Computational design of a minibinder against a Rickettsia tetratricopeptide repeat protein

The target is a tetratricopeptide repeat protein from an unclassified Rickettsia, and the sequence shown may be one domain of it. Repeats of this family are pairs of helices that stack side by side, often forming surfaces that bind other proteins. The structures described here, and the outcomes assigned to them, are all computed; none is measured, and whether any of these designs really binds is unknown.

Target sequence: MSRSEILNSLGKYNEAYEQSQQLYDMHKSVKKEEHEVFGRIFTQMSRAELGLGNANKALEHAQKATTIFINDPSRPNKNLTTSPDIDLAKAFVAEGDALAVLGQNEKSVQSYLTAEMLYWNNYKDNMKNVDEVSLMYLATAKATCHLAEKAWYIKFHDQHISKFGSDHPRSIEILKMDSICYPESQR

The site lies mainly on target helices. Its centre is hydrophobic and aromatic, with Leu113, Met117, Trp120 and Trp152, and Ile70 and Phe92 lie to one side. Charged and polar residues surround this centre: Glu106, Lys107, Gln110, Glu116, Asn121, Lys124, Asp125 and Lys155. A loop adds Arg75 and Pro76. A suitable binder therefore has to offer greasy side chains to the middle and well-matched polar ones to the rim.

The binder is a helical minibinder of 88 residues.

Starting design: MEEKRKLLKELLEELIERIKELKKLLEEMDKDDEEVKTIKAITDLILEFAEFATKNTGNEKELKYAIEFIKYLIFLIDFLLSYAKKKK

In silico complex, binder last:
């Protein structure tokens, strides 16, 4: 976990942004803009910017990060023990978070579901023990509450509870939120 | 185990049909639209991951995993299809 990622996880968004900016400045003179290091830098910039209230910039940098990782020519030959798919998943979570703050909830859910696919493929059964995945589920539940097609959050509810179980602390939080958003959907 | 392999095959056929439907729909849309490009890339990832999951079914645990993962991929494709139809 990079220093800027640790700072972001601690809520130290100004420090995370400054560290990410220093890394960007250091690498931009010697590496092409498409290099994977910029994908990781832009992901953490996005997280920091969102924590500082700059949702439009957060979205811009998250989308730069997803573009870099999706177009990475090494992705098809990736090593299972170190996977650019986790970097891409984190970038999609950052994008989903920014989209949710901007009120683009359907696009936000699209980003989160894509991140879930990437986490699932990488972590397999261990996915339920990864805290960042659990936090993503809470964010996704909030975004699905705002979707016009109620059937989707019923399906999302069933899918995510089946993975974590109904007695998991975050499943309990989702169930409380679900009763407010779609009271006829529980079961 | 044979019953689960039949189910996996049926689910994979359903997934591939939905992927074809989504790709056809995206071909009718603006190829320079960044969102269309992103959905195409996600669809390619779905197919790649489905292929990997179905290749790793040597035991009951791996077979159960593949079935659940393909069900999830179908759910994701259905969400993308719904979104793409609204966008068109």
């Amino acid at each position: 976990m990079s220093r800027s990622e640790i700072l972001n996880s601690l809520g130290k968004y100004n420090e995370a942004y400054e560290q990410s900016q220093q890394l960007y400045d250091m690498h931009k003179s010697v590496k092409k803009e498409e290099h994977e290091v910029f994908g990781r830098i832009f992901t953490q910039m996005s997280r920091a910017e969102l924590g500082l209230g700059n949702a439009n910039k957060a979205l811009e940098h998250a989308q730069k990060a997803t573009t870099i990782f999706i177009n990475d020519p090494s992705r098809p030959n990736k090593n299972l023990t170190t996977s650019p798919d986790i970097d891409l998943a984190k970038a999609f979570v950052a994008e989903g978070d920014a989209l949710a703050v901007l009120g683009q909830n359907e696009k936000s859910v699209q980003s989160y579901l894509t991140a879930e696919m990437l986490y699932w493929n990488n972590y397999k059964d261990n996915m339920k023990n990864v805290d960042e995945v659990s936090l993503m589920y809470l964010a996704t539940a909030k975004a699905t509450c705002h979707l016009a097609e109620k059937a989707w959050y019923i399906k999302f509810h069933d899918q995510h509870i089946s993975k974590f179980g109904s007695d998991h602390p975050r499943s309990i939080e989702i169930l409380k939120m679900d009763s407010i958003c779609y009271p006829e959907s529980q079961r | 185990m044979e019953e689960k392999r039949k189910l996996l095959k049926e689910l994979l056929e359903e997934l591939i049909e939905r992927i074809k439907e989504l790709k056809k729909l995206l071909e009718e849309m603006d190829k320079d639209d960044e969102e269309v490009k992103t959905i195409k890339a996600i669809t390619d990832l779905i197919l790649e991951f489905a292929e990997f999951a179905t290749k790793n079914t040597g035991n009951e645990k791996e077979l159960k995993y593949a079935i659940e993962f393909i069900k999830y991929l179908i759910f994701l494709i259905d969400f993308l299809l719904s979104y793409a139809k609204k966008k068109k």

Its second and third helices make the modelled interface. From helix 2, Ile42, Leu45, Ile46 and Phe49 cover target Phe92, Thr114, Met117 and Leu118, while Glu48 forms a salt bridge with target Arg75. From helix 3, Tyr65, Phe69, Tyr72, Phe75 and Phe79 line the target's aromatic centre. This design is the first incumbent, and each variant below is compared with the incumbent of its moment.

1. The first variant, A53Q + Y83F, is predicted to be harmful, and the incumbent stays. Binder residue 53, on helix 2, has no steady target contact as alanine; as glutamine it hydrogen-bonds to target Asn121, including its backbone. At the far end of helix 3, Tyr83 rests against target Glu106 and Lys107, and phenylalanine keeps only the lysine. A plausible reason is that losing the tyrosine's polar hydroxyl suits this charged corner poorly, but the pair does not show which mutation does the damage.

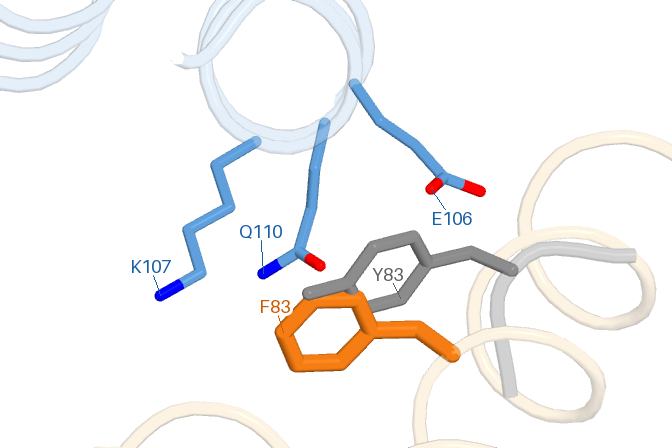
Close-up of Y83F, with the old side chain in gray, the new one in orange and target residues Glu106, Lys107 and Gln110 in blue. In every panel, a dashed line is a polar contact in that particular model; some don't hold up in repeat predictions, and the text doesn't count them.

2. A53Q + L73V is also predicted to be harmful and is not carried forward. Gln53 again reaches target Asn121. Binder residue 73, on helix 3, touches target Met117 both as leucine and as valine, but Leu45 on helix 2 loses its own contact with that methionine. Valine is the smaller side chain, so it perhaps fills the space around Met117 less well.

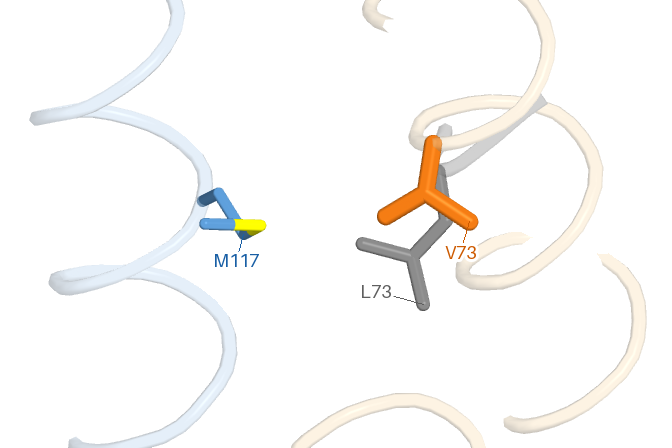
Close-up of L73V beside target residue Met117.

3. In I39V + Y83F, the two mutations together are predicted to be harmful, so the incumbent remains. Residue 39, on helix 2, grazes target Gln110 before and after, and little seems to change there. Phe83 gives up the contacts that Tyr83 makes with target Glu106 and Lys107 and only skims Gln110. The likelier cause is this loss at the charged corner, although I39V is not tested alone.

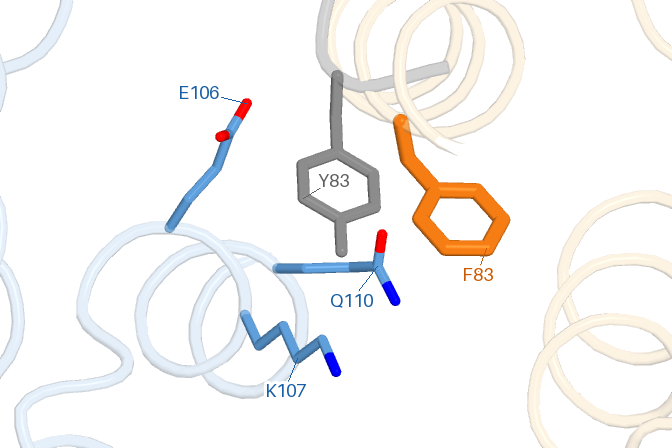
Close-up of Y83F with target residues Glu106, Lys107 and Gln110.

4. The variant D32E + Y83F is predicted to be harmful as well, and neither mutation is kept. Residue 32 sits in a loop of the binder, keeps its negative charge and has no steady target contact in either form. This time Phe83 holds on to both target Glu106 and Lys107, so lost packing at that position cannot be the explanation. Elsewhere, Ile46 loses target Met117 and Tyr72 loses its hydrogen bond to target Glu116. The contacts do not show why either mutation would cause these distant losses.

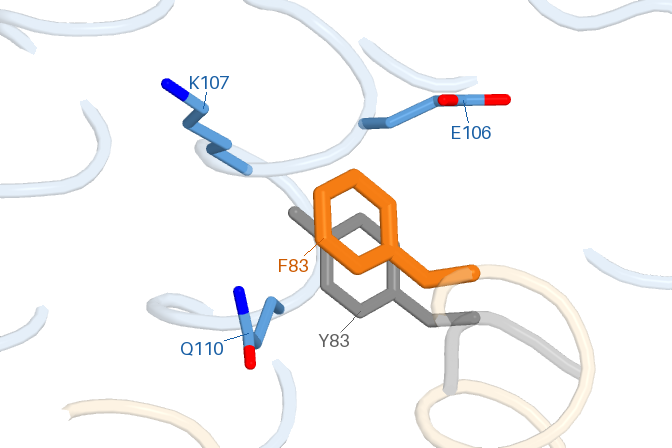
Close-up of Y83F, drawn with target residues Glu106, Lys107 and Gln110.

5. I42Q + S82K is predicted to be severely harmful; the incumbent is unchanged. On helix 2, Ile42 lies against target Phe92 and Thr114. Glutamine exchanges the phenylalanine contact for hydrogen bonds to target Gln110 and Thr114. On helix 3, Lys82 keeps target Trp152 in reach and adds a salt bridge with target Glu149. On paper the variant gains polar contacts, yet the prediction falls sharply. One inference is that a polar side chain at position 42 is a poor replacement for a greasy one beside Phe92.

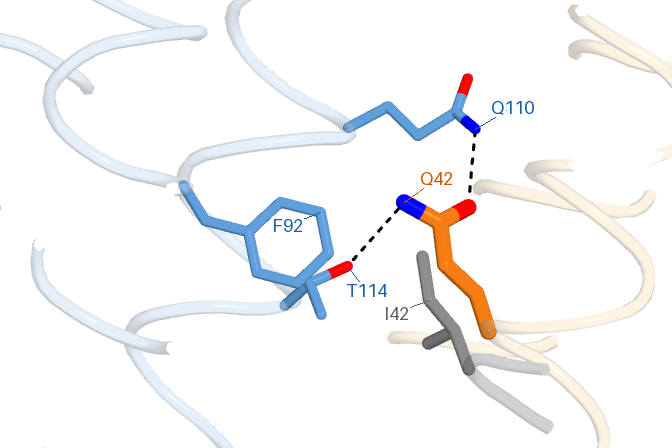
Close-up of I42Q with target residues Phe92, Gln110 and Thr114.

6. A53Q + Y72N is predicted to be helpful, and both mutations are carried into the new incumbent. Gln53 once more hydrogen-bonds to target Asn121. At the middle of helix 3, Tyr72 contacts target Met117 and Trp120 and hydrogen-bonds to Glu116 and to the backbone of Leu113. Asparagine is smaller and gives up Met117 and Leu113, but it keeps Trp120 and hydrogen-bonds to both Glu116 and Lys155 of the target. A compact polar side chain may suit this oppositely charged pair. A53Q also occurs in two harmful variants, so it cannot be credited by itself.

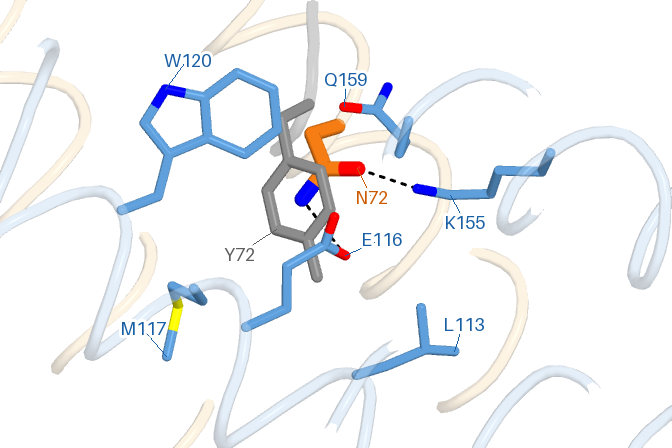
Close-up of Y72N with target residues Leu113, Glu116, Met117, Trp120, Lys155 and Gln159.

7. Q53R + F79L is predicted to be harmless, with no clear gain, and the incumbent is retained. Arg53 preserves the hydrogen bonds to target Asn121 but brings its positive charge close to target Lys124. Near the end of helix 3, Phe79 spans target Glu106, Val109, Gln110, Leu113 and Trp152; leucine still covers Val109, Gln110 and Trp152. The retained contacts are probably why so little changes, since leucine is smaller than phenylalanine but equally greasy.

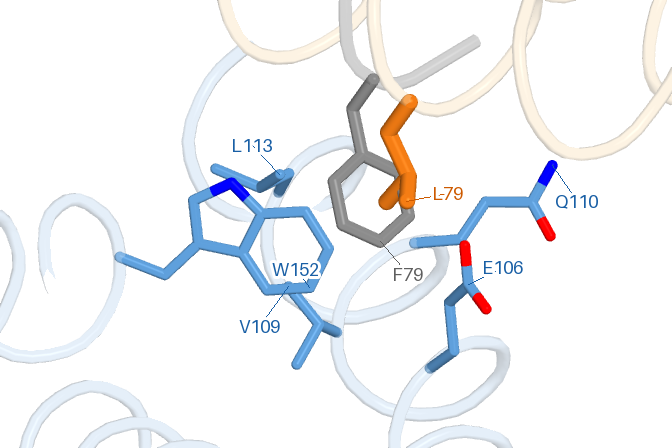
Close-up of F79L with target residues Glu106, Val109, Gln110, Leu113 and Trp152.

8. Taken together, I46F + Y65D + L80Q is predicted to be harmful, and none of the three is kept. Phe46, on helix 2, spreads from target Met117 onto Thr114 and Leu118. At the start of helix 3, Tyr65 hydrogen-bonds to target Trp120; aspartate loses those bonds and sits near target Asp125, which carries the same charge. Gln80 stays against target Gln110. Elsewhere, binder Glu35 loses its salt bridge with target Lys107. Repulsion at position 65 is a reasonable suspect, though three simultaneous mutations leave it unproven.

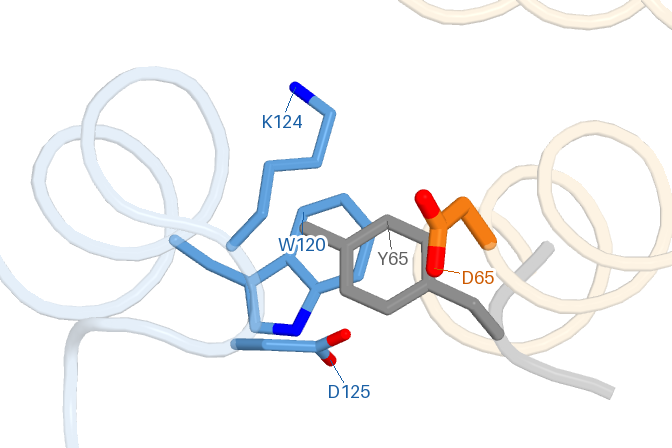
Close-up of Y65D with target residues Trp120, Lys124 and Asp125.

9. F75Y + F79K is predicted to be severely harmful, and the incumbent stands. Both residues lie on helix 3, where Phe75 meets target Leu113, Trp152 and Lys155, and Phe79 covers the neighbouring greasy surface. For the variant, the model does not settle on a placement that can be trusted, so its new contacts cannot be read. A charged lysine in place of Phe79 would be expected to sit badly against Leu113 and Trp152, but the effect of F75Y is not separated from it.

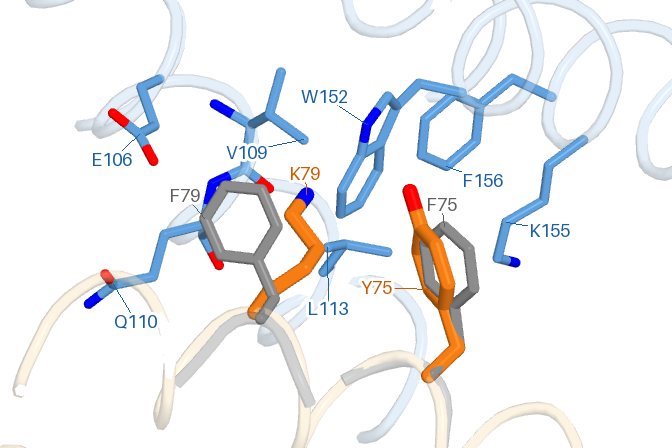
F75Y and F79K laid onto the earlier design's pose, with target residues Glu106, Val109, Gln110, Leu113, Trp152, Lys155 and Phe156.

10. F52W + F69V is predicted to be severely harmful and goes no further. Phe52, on helix 2, only brushes target Asn121 and Lys124, whereas tryptophan hydrogen-bonds to target Thr81. On helix 3, Phe69 lies against target Trp120 and Asn121, and the smaller valine keeps only the tryptophan. The loss of an aromatic ring beside Trp120 may weigh more than the new bond, but the pair leaves the blame shared.

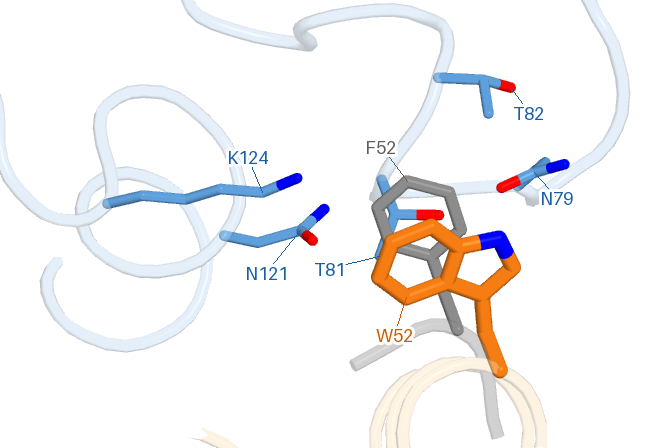
Close-up of F52W with target residues Asn79, Thr81, Thr82, Asn121 and Lys124.

11. The variant F49M + K61F is predicted to be harmless, and the incumbent is not replaced. On helix 2, methionine touches the same target residues as Phe49: Met117, Leu118 and Asn121. Lys61, at the start of helix 3, is only lightly in touch with target Asp125, and phenylalanine there finds no steady partner. Methionine is also large and greasy, which probably explains why it is tolerated.

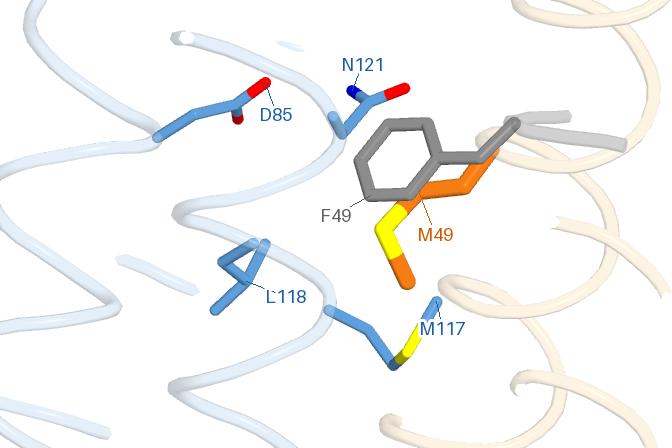
Close-up of F49M with target residues Asp85, Met117, Leu118 and Asn121.

12. F49Y + Y65F + L76S is predicted to be helpful, and all three mutations join the incumbent. Tyr49 keeps the contacts of Phe49 and adds target Pro76 and a hydrogen bond to target Arg75. Phe65 loses the hydrogen bonds to target Trp120 but still lies against it and Lys124. Ser76, on helix 3, gives up target Met117 and keeps Leu113. The new polar contact of Tyr49 is the most visible gain, yet the variant does not isolate it.

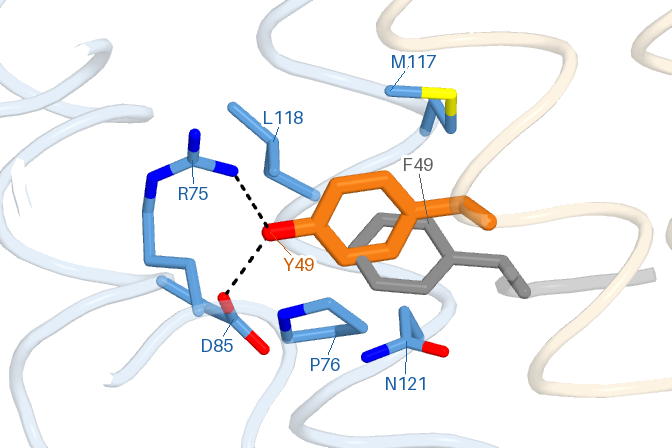
Close-up of F49Y with target residues Arg75, Pro76, Asp85, Met117, Leu118 and Asn121.

13. Y49F + N72S is predicted to be severely harmful, leaving the incumbent in place. Phe49 loses the hydrogen bond to target Arg75 and the contact with Pro76. Ser72 still reaches target Lys155 and Trp120 but no longer hydrogen-bonds to Glu116. Both positions thus lose polar partners, which plausibly accounts for the fall, though not for how it divides between them.

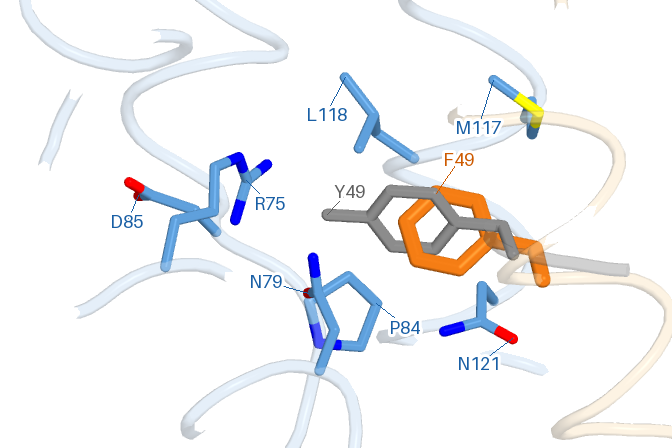
Close-up of Y49F with target residues Arg75, Asn79, Pro84, Asp85, Met117, Leu118 and Asn121.

14. A41T + F65H is predicted to be helpful, and both mutations are carried forward. Thr41, on helix 2, grazes target Ile70, where alanine has no steady contact. His65 rests on target Trp120 and Lys124 exactly as Phe65 does. Elsewhere the changes are mixed: Ile42 gains target Gln110, while Lys86 loses its salt bridge with target Glu106. The contacts do not clearly explain the improvement; they show only that histidine, also aromatic, preserves the packing.

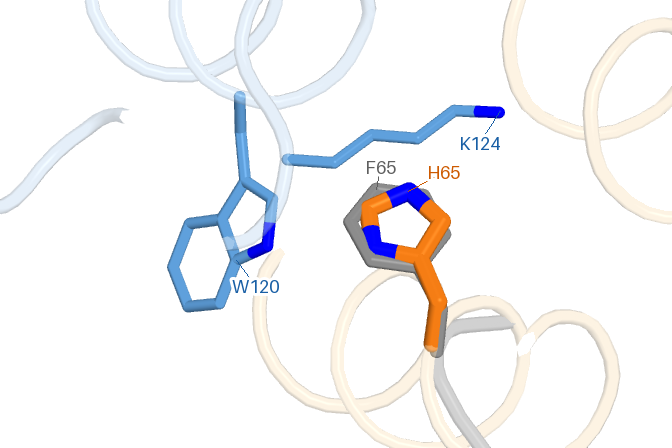
Close-up of F65H with target residues Trp120 and Lys124.

15. H65A + F75N is predicted to be severely harmful, and the incumbent holds. Alanine at position 65 loses target Trp120 and Lys124. Asparagine at position 75 loses target Leu113, Trp152, Lys155 and Phe156. Neither new residue has a steady partner. Both mutations remove an aromatic ring from an aromatic surface, a likely reason for the size of the drop.

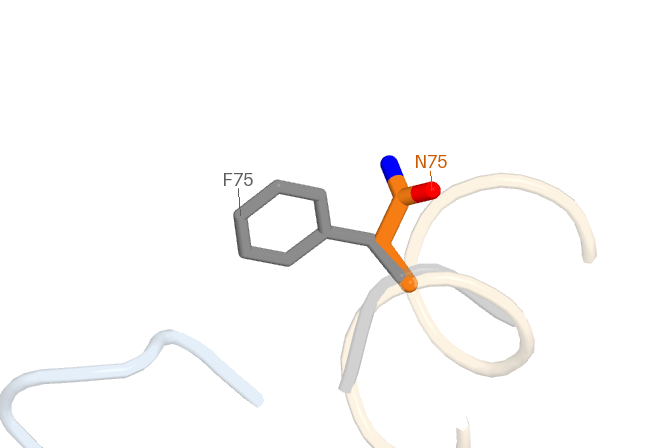
Close-up of F75N, with the old binder laid onto the new pose and no target residue close enough to be drawn.

16. Q53L + L80N is predicted to be severely harmful; neither mutation is adopted. Leu53 cannot hydrogen-bond through its side chain and loses target Asn121 altogether. On helix 3, Asn80 replaces the packing of binder Leu80 on target Gln110 with a hydrogen bond. Tyr49 also loses target Arg75 and Pro76. Both substitutions reverse the polarity of their position, which may be the common fault.

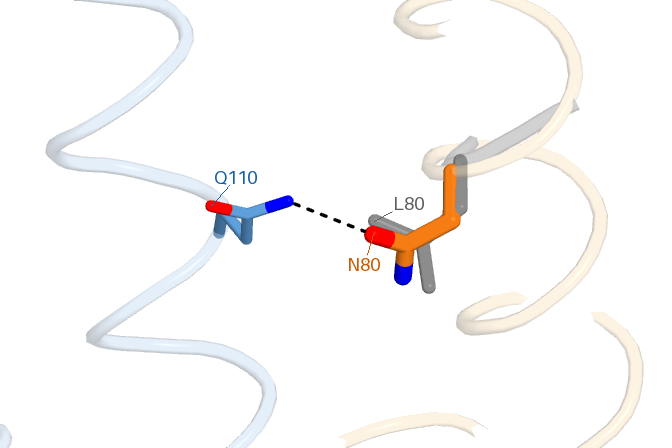
Close-up of L80N with target residue Gln110.

17. E35D + F52G is predicted to be harmless, and the incumbent is kept. Asp35, on helix 2, has the same charge as glutamate and maintains the salt bridge with target Lys107. Gly52 has no side chain and abandons target Pro76, Lys78 and Asn121. That so little follows suggests the ring at position 52 contributes modestly, unless E35D compensates for its loss.

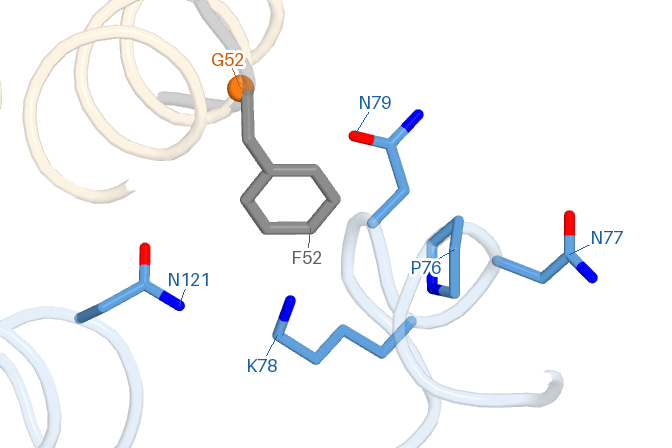
Close-up of F52G with target residues Pro76, Asn77, Lys78, Asn79 and Asn121.

18. H65Y + N72E is predicted to be harmful and is not carried forward. Tyr65 moves away from target Trp120 and Lys124 and lies against Asp125. Glu72 forms a salt bridge with target Lys155 and a hydrogen bond to Gln159, but its negative charge comes close to target Glu116. That repulsion probably offsets some of the gain, while the shift at position 65 may add to the harm.

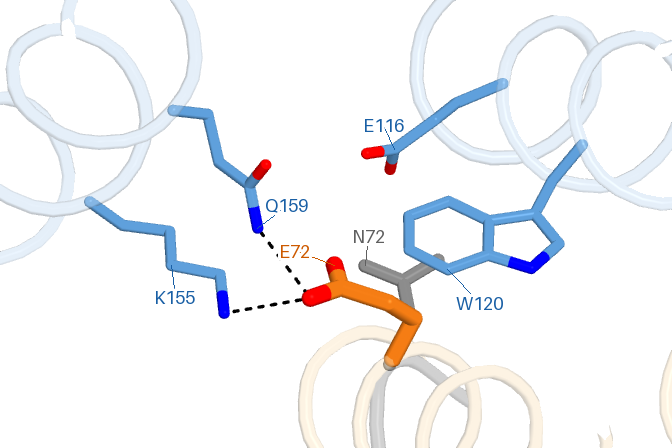
Close-up of N72E with target residues Glu116, Trp120, Lys155 and Gln159.

The best design overall is therefore the incumbent established by A41T + F65H. Relative to the start it carries A41T, F49Y, A53Q, Y65H, Y72N and L76S, and it is predicted to be far better, with a confidently modelled interface.

Final design: MEEKRKLLKELLEELIERIKELKKLLEEMDKDDEEVKTIKTITDLILEYAEFQTKNTGNEKELKHAIEFIKNLIFSIDFLLSYAKKKK

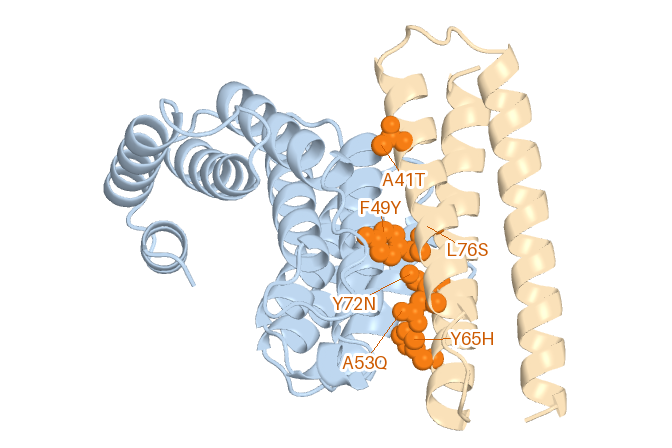
The whole final complex, with the target in pale blue, the binder in pale orange and the side chains that differ from the start as orange spheres.

What this target wants from a binder, as far as the predictions favor anything, is a greasy and aromatic core with a precisely matched polar rim. On helix 3, Phe69, Phe75 and Phe79 face the target's Leu113, Met117, Trp120 and Trp152. Smaller or polar replacements at 69 and 75 occur only in harmful variants; at 79, leucine appears tolerable and lysine does not. Position 65 seems to need an aromatic ring on Trp120, with histidine in the best design, while aspartate and alanine appear only in harmful variants. Leu73 and Leu80 are best left greasy, as is Ile42 on helix 2.

The rim calls for side chains that fit their partners. Asparagine at 72 can serve both Glu116 and Lys155, whereas serine loses the first and glutamate is repelled by it. Tyrosine at 49 combines packing on Met117 with a hydrogen bond to Arg75. Glutamine at 53 reaches Asn121; arginine may substitute, but leucine is a poor prospect. Tyrosine at 83 is favored over phenylalanine, which occurs in three harmful variants, though their contacts do not agree on a reason. Position 52 looks more permissive, since glycine is tolerated there.

The mutations to avoid are those that place a charge against the greasy centre, bring like charges together or strip away an aromatic ring. Because every variant combines mutations, these preferences remain inferences about positions, not proven effects of single residues.